# Interface changes in a minibinder against an acetyltransferase

The binder covered an exposed strand edge of the acetyltransferase, a hydrophobic patch formed by that strand and nearby loops, and an adjoining helical surface. All structures and binding outcomes described here were computed from models of the two proteins together, and none was measured.

Target sequence: MAYHTYKSPPMFLASIVKDSRVSVGEYTAFDDSITFALWFPDERIEIGKFCSLAKNITIFGGGEHHITRATTYPFRLFFPHSQTQFAERRGEVRYKGNTSIGNDVWIGYNATILSGVRIGNGAVIGSQAVVASDIPDYAVAVGNPARVIRSRFRPKTIEYLLKLRWWDWDTKKVVANLEWLYQNPDAWPEDIQFNESTEGLPDFPAPELLQKDVKNS

Starting binder, 65 residues: DEDLDEEFRRLFSPTFIRYHKRYIVDEDGNEYIIVIVIVETFDGVSVSVYLFDFASQTLTLVYSN

Modelled complex:
Amino acid sequence: MAYHTYKSPPMFLASIVKDSRVSVGEYTAFDDSITFALWFPDERIEIGKFCSLAKNITIFGGGEHHITRATTYPFRLFFPHSQTQFAERRGEVRYKGNTSIGNDVWIGYNATILSGVRIGNGAVIGSQAVVASDIPDYAVAVGNPARVIRSRFRPKTIEYLLKLRWWDWDTKKVVANLEWLYQNPDAWPEDIQFNESTEGLPDFPAPELLQKDVKNS
Amino acid sequence: DEDLDEEFRRLFSPTFIRYHKRYIVDEDGNEYIIVIVIVETFDGVSVSVYLFDFASQTLTLVYSN
């Protein structure tokens, strides 16, 4: 039985994505618009759970050229003729691997994510940033090209969060622990105890009861 | 050959997949989200429009070309 606060607004991207090259984790939301750009069937764009994607975000799954050759132009791709084999044409574009975005990532509006980058769990991408290289877990990156300007938390805290993986908890455990998740984890007690049960709560109370508790903060 | 080249272009042409959504409230206060999915390929543009009804929590296809 789902709690009323679990009514999903229709902003969750996973419920509308149909292209098999794009996977999106549960509860990842976007605002207004998002664009995926894909060239080949073997390309993948992967987005984790609980991401907050702002307006007008573009994510590339491909389109890279080789830059260590004398030319960047993919002659065999654009000018095929009878002797040019398919494998030669596919090899004209640089493959950088999947484009991946972790869990609990916040991406500001008008940001562009270039193909093949990995954005770590808990990262923050500034508005209008162009992410051209990997962004570590819990880093804040801004600009074009995006540069890491700070880490959100101390290294031991980041290590703990990555082991904790609260985004994989079932939703009632997440809700039961919002008071912890809303705090700065650098200040968590070392022996923190997360609520593992709904003991003492009524059988999934009516939504207005939960909403009253949230509003009385 | 010509037919193979065209088949190659179709298979490996870039695809742009754009999702738009707009929140609406009708005059009775009912809440909806309109979702517009635009897929651009070498062969043309497909447009699908979905309506999400907050009350029923259902997403319904209401237009496609």

In the starting model, binder strand 1 paired with the target backbone at Asp32, Ile34, Phe36 and Leu38. From this strand, binder Tyr19 reached into the patch made by target Ile16, Val17, Phe30, Ile34 and Phe36. Phe8, in the binder's helix, lay against target Leu77, Phe86 and Arg89. Each trial made changes to the best binder so far, called the parent, and was compared with it.

## The binder's sheet and aromatic contacts

Trial 1 examined S48E/Q57R, and the result was a predicted gain in binding over the starting design. In binder strand 3, Ser48 had lacked a consistent partner, whereas Glu48 formed a salt bridge with target Lys18. In binder strand 4, Gln57 had only grazed target Lys7. Its replacement, Arg57, hydrogen-bonded to the backbone of target Pro9 and Pro10, formed a salt bridge with target Glu208 and paired its backbone with target Leu209. Longer side chains of complementary charge plausibly helped, although this trial did not separate their contributions. Both changes were carried forward.

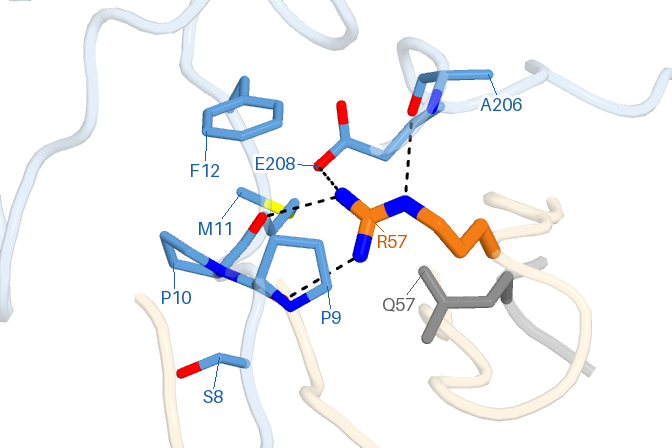
Q57R near target Pro9, Pro10 and Glu208, with the old side chain in gray, the new one in orange and target residues in blue. Dashes in these pictures mark polar contacts in a single prediction; the description keeps to bonds found in a majority of the models.

When Y19L/R57F was applied in trial 2, binding was expected to remain about the same. Binder Leu19 kept the tyrosine's hydrophobic partners and its backbone bond to target Ile34, suggesting that the patch could accept an aliphatic side chain. Binder Phe57 gave up the arginine's polar bonds and rested against target Pro205, Ala206 and Pro207. This nonpolar contact may have offset the loss. The parent was retained.

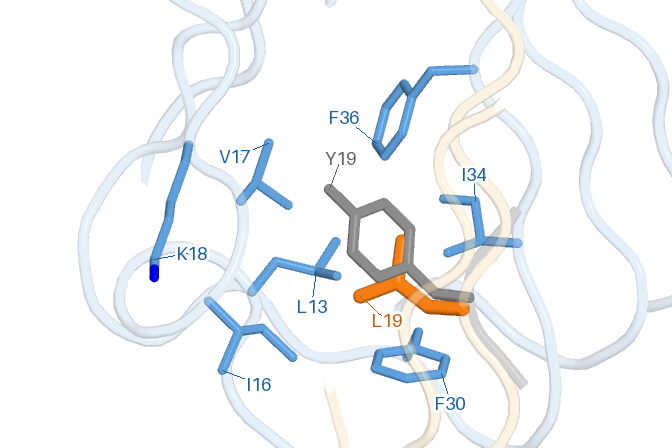
Y19L among target Ile16, Val17, Phe30, Ile34 and Phe36.

For F8I/Y19F, in trial 3, the predicted binding outlook was neutral. Binder Ile8 met target Pro80 in place of Leu77, Phe86 and Arg89. Binder Phe19 stayed in the hydrophobic patch and also reached target Leu13. The binder shifted, and its Arg57 lost the hydrogen bonds to target Pro9 and Pro10. Gains and losses may have balanced, and neither change was kept.

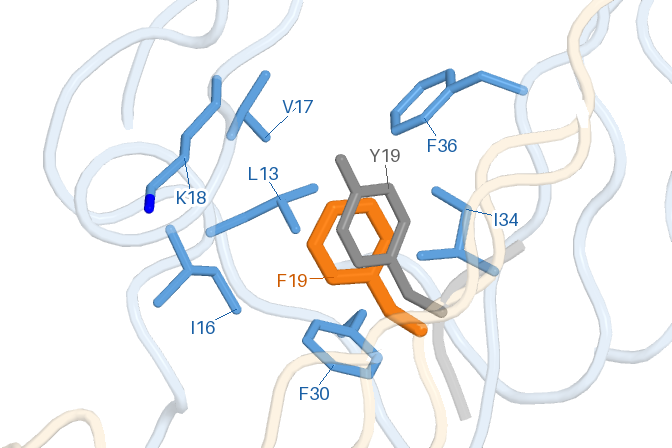
Y19F with target Leu13, Ile16, Val17, Phe30, Ile34 and Phe36.

What F52A did in trial 4 was reduce predicted binding. Phe52, in binder strand 3, had lain against target Met11 and Glu208, whereas alanine only brushed target Met11 and Leu209. Binder Lys21 also lost contacts with target Phe30, Asp31 and Asp32, although new ones formed elsewhere. A methyl group was probably too small to cover the methionine as the ring had, and Phe52 stayed in the binder.

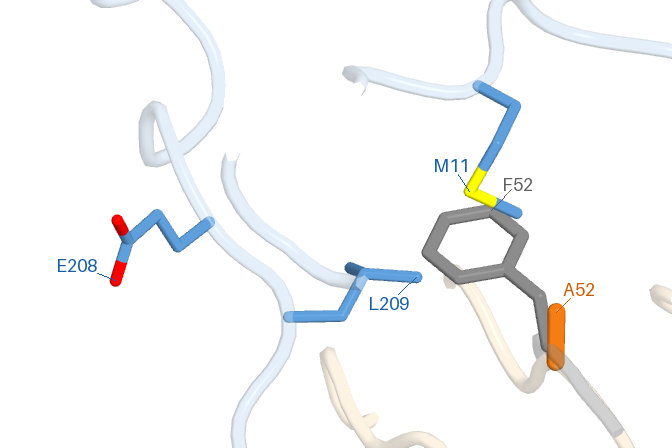
F52A beside target Met11, Glu208 and Leu209.

## Strand 4 and the paired strand

With L61Y, in trial 5, modelled binding stayed about level. Leu61, in binder strand 4, had been in marginal contact with target Gln211 and Asp213, and tyrosine sat just as loosely near target Lys18, Leu210, Lys212 and Val214. Neither side chain was firmly engaged, which may explain the tolerance. Elsewhere, binder Phe12 gained contact with target Trp39 and left target Phe86, while binder Ser13 formed a backbone bond to that tryptophan. The change was not adopted.

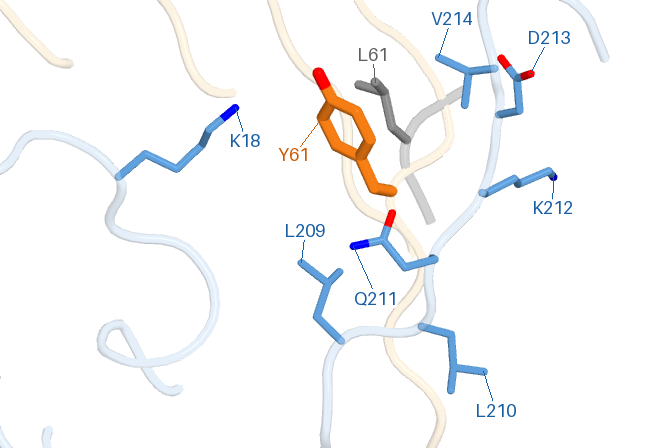
L61Y near target Lys18 and the stretch from Leu209 to Val214.

The short version for R18F/L59F, trial 6, was a prediction of worse binding. Binder Phe18 lay against target Thr35, as the arginine had. Binder Leu59 had contacted target Ser15, Ile16 and Leu210 and made backbone bonds to target Leu209 and Gln211. Phenylalanine there touched target Met11 and Ile16 but lacked those bonds. The bulkier ring may have disturbed pairing with the target's C-terminal segment, though removing the charge at binder position 18 could also have mattered. The parent stood.

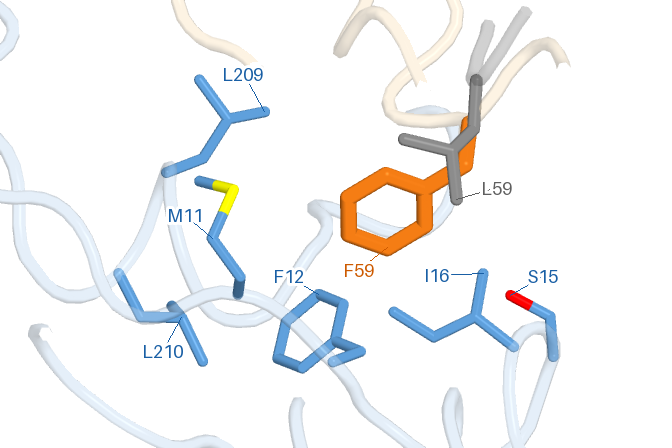
L59F with target Met11, Ser15, Ile16, Leu209 and Leu210.

Trial 7 examined H20Q, and the result was a computed gain in binding over the parent. His20, in binder strand 1, had rested on target Ser33, while glutamine only skimmed target Phe30, Asp32 and Ser33, so the local contacts did not explain the gain. The binder shifted, however. Its Phe12 exchanged target Phe86 for Trp39, its Ser13 formed a backbone bond with that tryptophan, and its Tyr19 reached target Leu13. The new seating as a whole may have been responsible, since the same tryptophan contacts had brought no gain in trial 5. H20Q was carried forward with S48E/Q57R as the new parent.

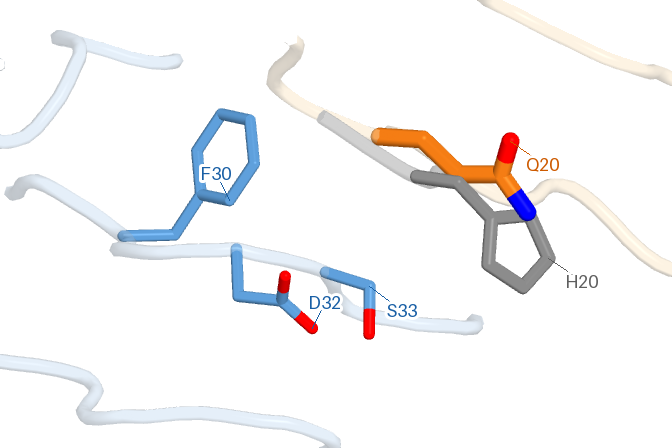
H20Q beside target Phe30, Asp32 and Ser33.

When Y19F was applied alone in trial 8, binding was expected to weaken. Binder Phe19 kept the tyrosine's partners in the patch, so its own contacts offered no explanation. Farther away, binder Ser13 and Phe16 lost their hold on target Trp39. The hydroxyl may have mattered indirectly in this parent's arrangement, given that paired changes removing it had been tolerated in the previous parent. The binder kept Tyr19.

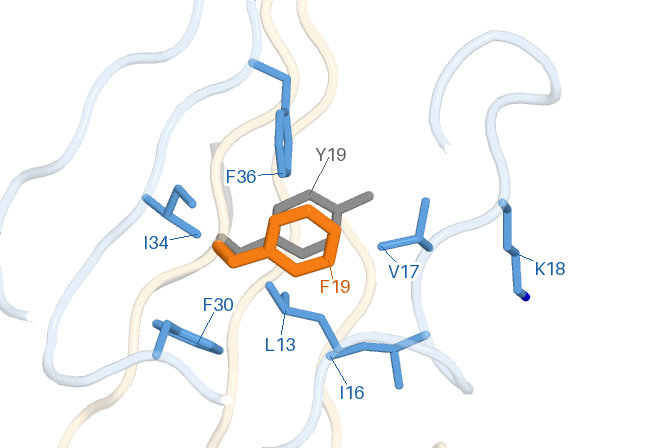
Y19F surrounded by target Leu13, Ile16, Val17, Phe30, Ile34 and Phe36.

## The sheet against the target's loops

For V35S, in trial 9, the predicted binding outlook was strongly negative. Val35, in binder strand 2, had nestled against target Met11 and Phe30, whereas serine made only glancing contact with target Met11 and Ile16. The binder moved and lost contacts with target Trp39. A small polar side chain probably left this nonpolar site poorly filled, and the change was discarded.

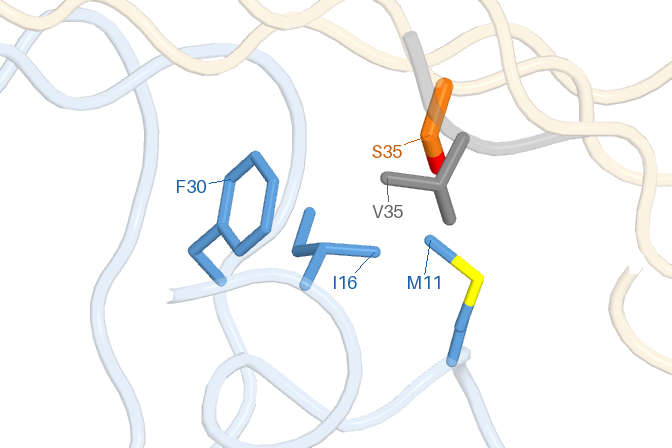
V35S next to target Met11, Ile16 and Phe30.

What R57A did in trial 10 was sharply reduce predicted binding. In this parent, binder Arg57 only grazed target Pro207, and alanine was similarly loose near target Glu208 and Leu209. These faint contacts did not account for so large an effect. At a distance, binder Phe8 lost target Leu77, and binder Phe12 and Ser13 lost target Trp39. The arginine was retained.

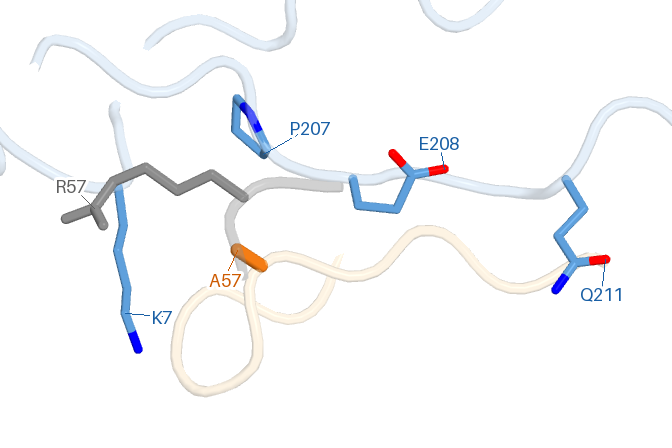
R57A with target Lys7, Pro207, Glu208 and Gln211.

With Y19F/F54V, in trial 11, modelled binding went down. Binder Phe19 again preserved the contacts in the patch. In a binder loop, Val54 reached target Pro9, where Phe54 had had no lasting partner. Binder Phe12 and Ser13 parted from target Trp39. Because Y19F alone had already been unfavorable, the loss could not be assigned to the valine, and neither change was kept.

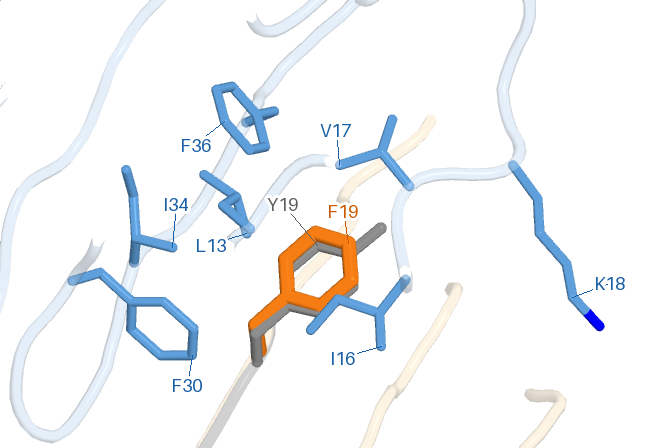
Y19F amid target Leu13, Ile16, Val17, Phe30, Ile34 and Phe36.

## The helix, its adjoining loop and the outer strands

Trial 12, F8Y/R18K, came down to a prediction of worse binding. Binder Phe8 had sat against target Leu77 and Arg89, which tyrosine scarcely reached. Binder Arg18 had hydrogen-bonded to target Thr35, whereas lysine only brushed target Ile34 and Thr35. Contacts with target Trp39 were also lost. Either the added hydroxyl beside a leucine or the shorter reach of lysine could have been responsible. The parent was unchanged.

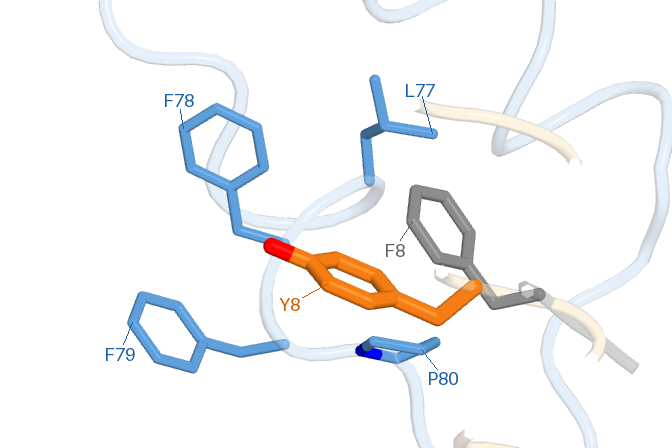
F8Y near target Leu77, Phe78, Phe79 and Pro80, with the old binder laid onto the new pose.

Trial 13 examined S13T, and the result was a predicted loss of binding relative to the parent. Ser13, in the loop after the binder's helix, had made a backbone bond to target Trp39. Threonine held no consistent contact, and binder Phe12 and Phe16 also left the tryptophan. Since the lost bond involved the backbone, threonine's branched side chain may have favored a different loop shape. Serine was kept.

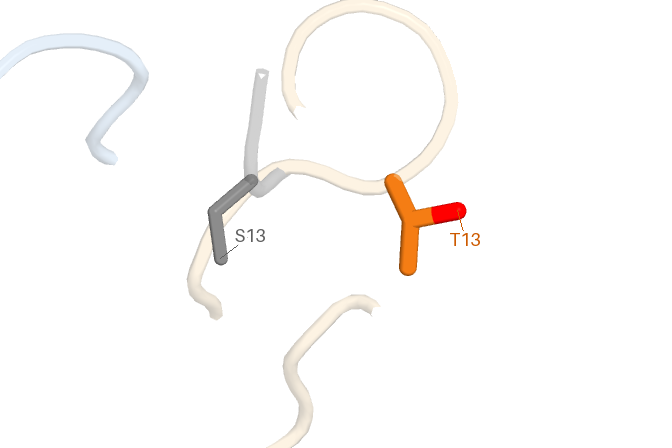
S13T with the old binder laid onto the new pose and no target residue close enough to be drawn.

When Y19F/Q20Y was applied in trial 14, binding was expected to weaken. Binder Phe19 remained in the patch, and binder Tyr20 settled on target Ser33, much as the original histidine had. Binder Ser13 and Phe16 lost target Trp39, and binder Lys21 lost target Met11. Closer contact at binder position 20 thus did not rescue Y19F, though its separate effect was unresolved. Both changes were dropped.

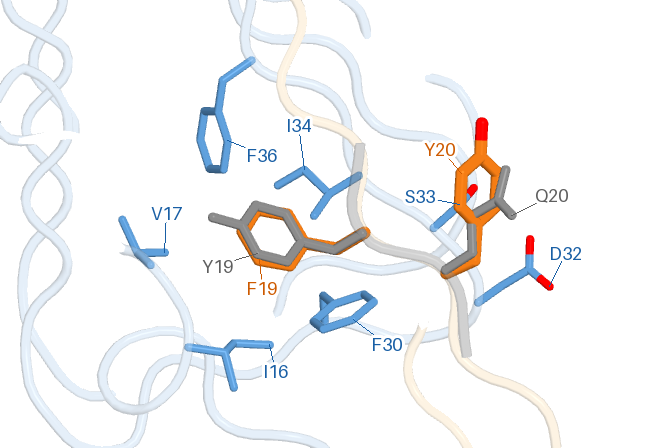
Y19F/Q20Y with target Ile16, Phe30, Asp32, Ser33, Ile34 and Phe36.

For R57Q, in trial 15, the predicted binding outlook was strongly negative. Glutamine, the binder's starting residue here, grazed target Pro207 just as arginine had, so local contacts again gave no explanation. Binder Phe12 and Ser13 lost target Trp39, and binder Lys21 lost its bond to the backbone of target Ser8. A large side chain at binder position 57 may have helped to seat the binder, which would fit the losses with alanine and glutamine and the earlier tolerance of phenylalanine alongside Y19L. The parent was retained.

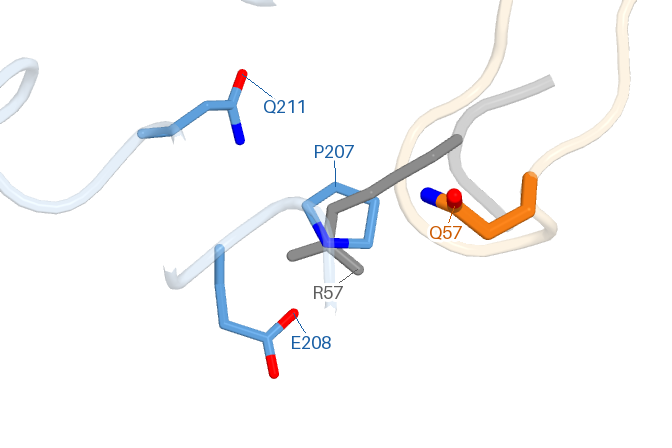
R57Q beside target Pro207, Glu208 and Gln211.

## The whole interface

The best design came from trial 7 and carried H20Q/S48E/Q57R. It was predicted to bind far better than the starting design, and its interface was modelled with confidence.

Final binder: DEDLDEEFRRLFSPTFIRYQKRYIVDEDGNEYIIVIVIVETFDGVSVEVYLFDFASRTLTLVYSN

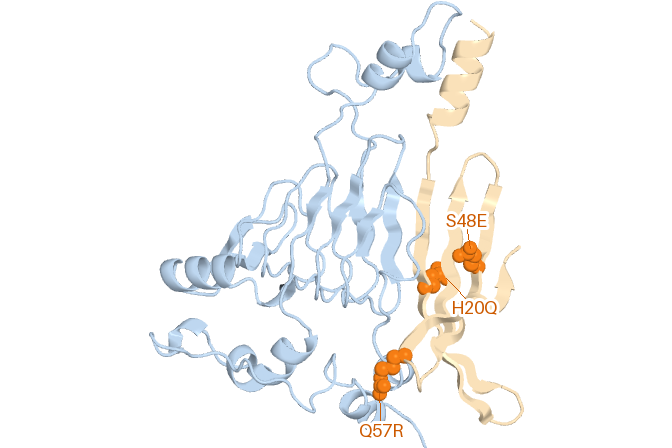
The final complex, with the target in pale blue, the binder in pale orange and the side chains of H20Q/S48E/Q57R as orange spheres.

The predictions favored a binder strand paired with the target edge from Asp32 to Leu38, backed by hydrophobic side chains. Binder Tyr19 filled the patch around target Ile16, Phe30 and Phe36, while the binder's nonpolar Val35 and aromatic Phe52 covered target Met11. They also favored glutamine over histidine at binder position 20 and arginine at binder position 57. Binder Glu48 complemented target Lys18, and binder Phe8 and Arg18 met target Leu77 and Thr35, respectively, but none of these three was tested alone.

The changes to avoid in the binder, by these predictions, were a small polar residue at 35, alanine at 52, alanine or glutamine at 57, threonine in place of Ser13 and, in the final arrangement, phenylalanine at 19. Every variant of the final design lost the backbone bond between binder Ser13 and target Trp39 and was predicted to bind less well, so that loop contact appeared worth preserving, although gaining it did not guarantee an improvement.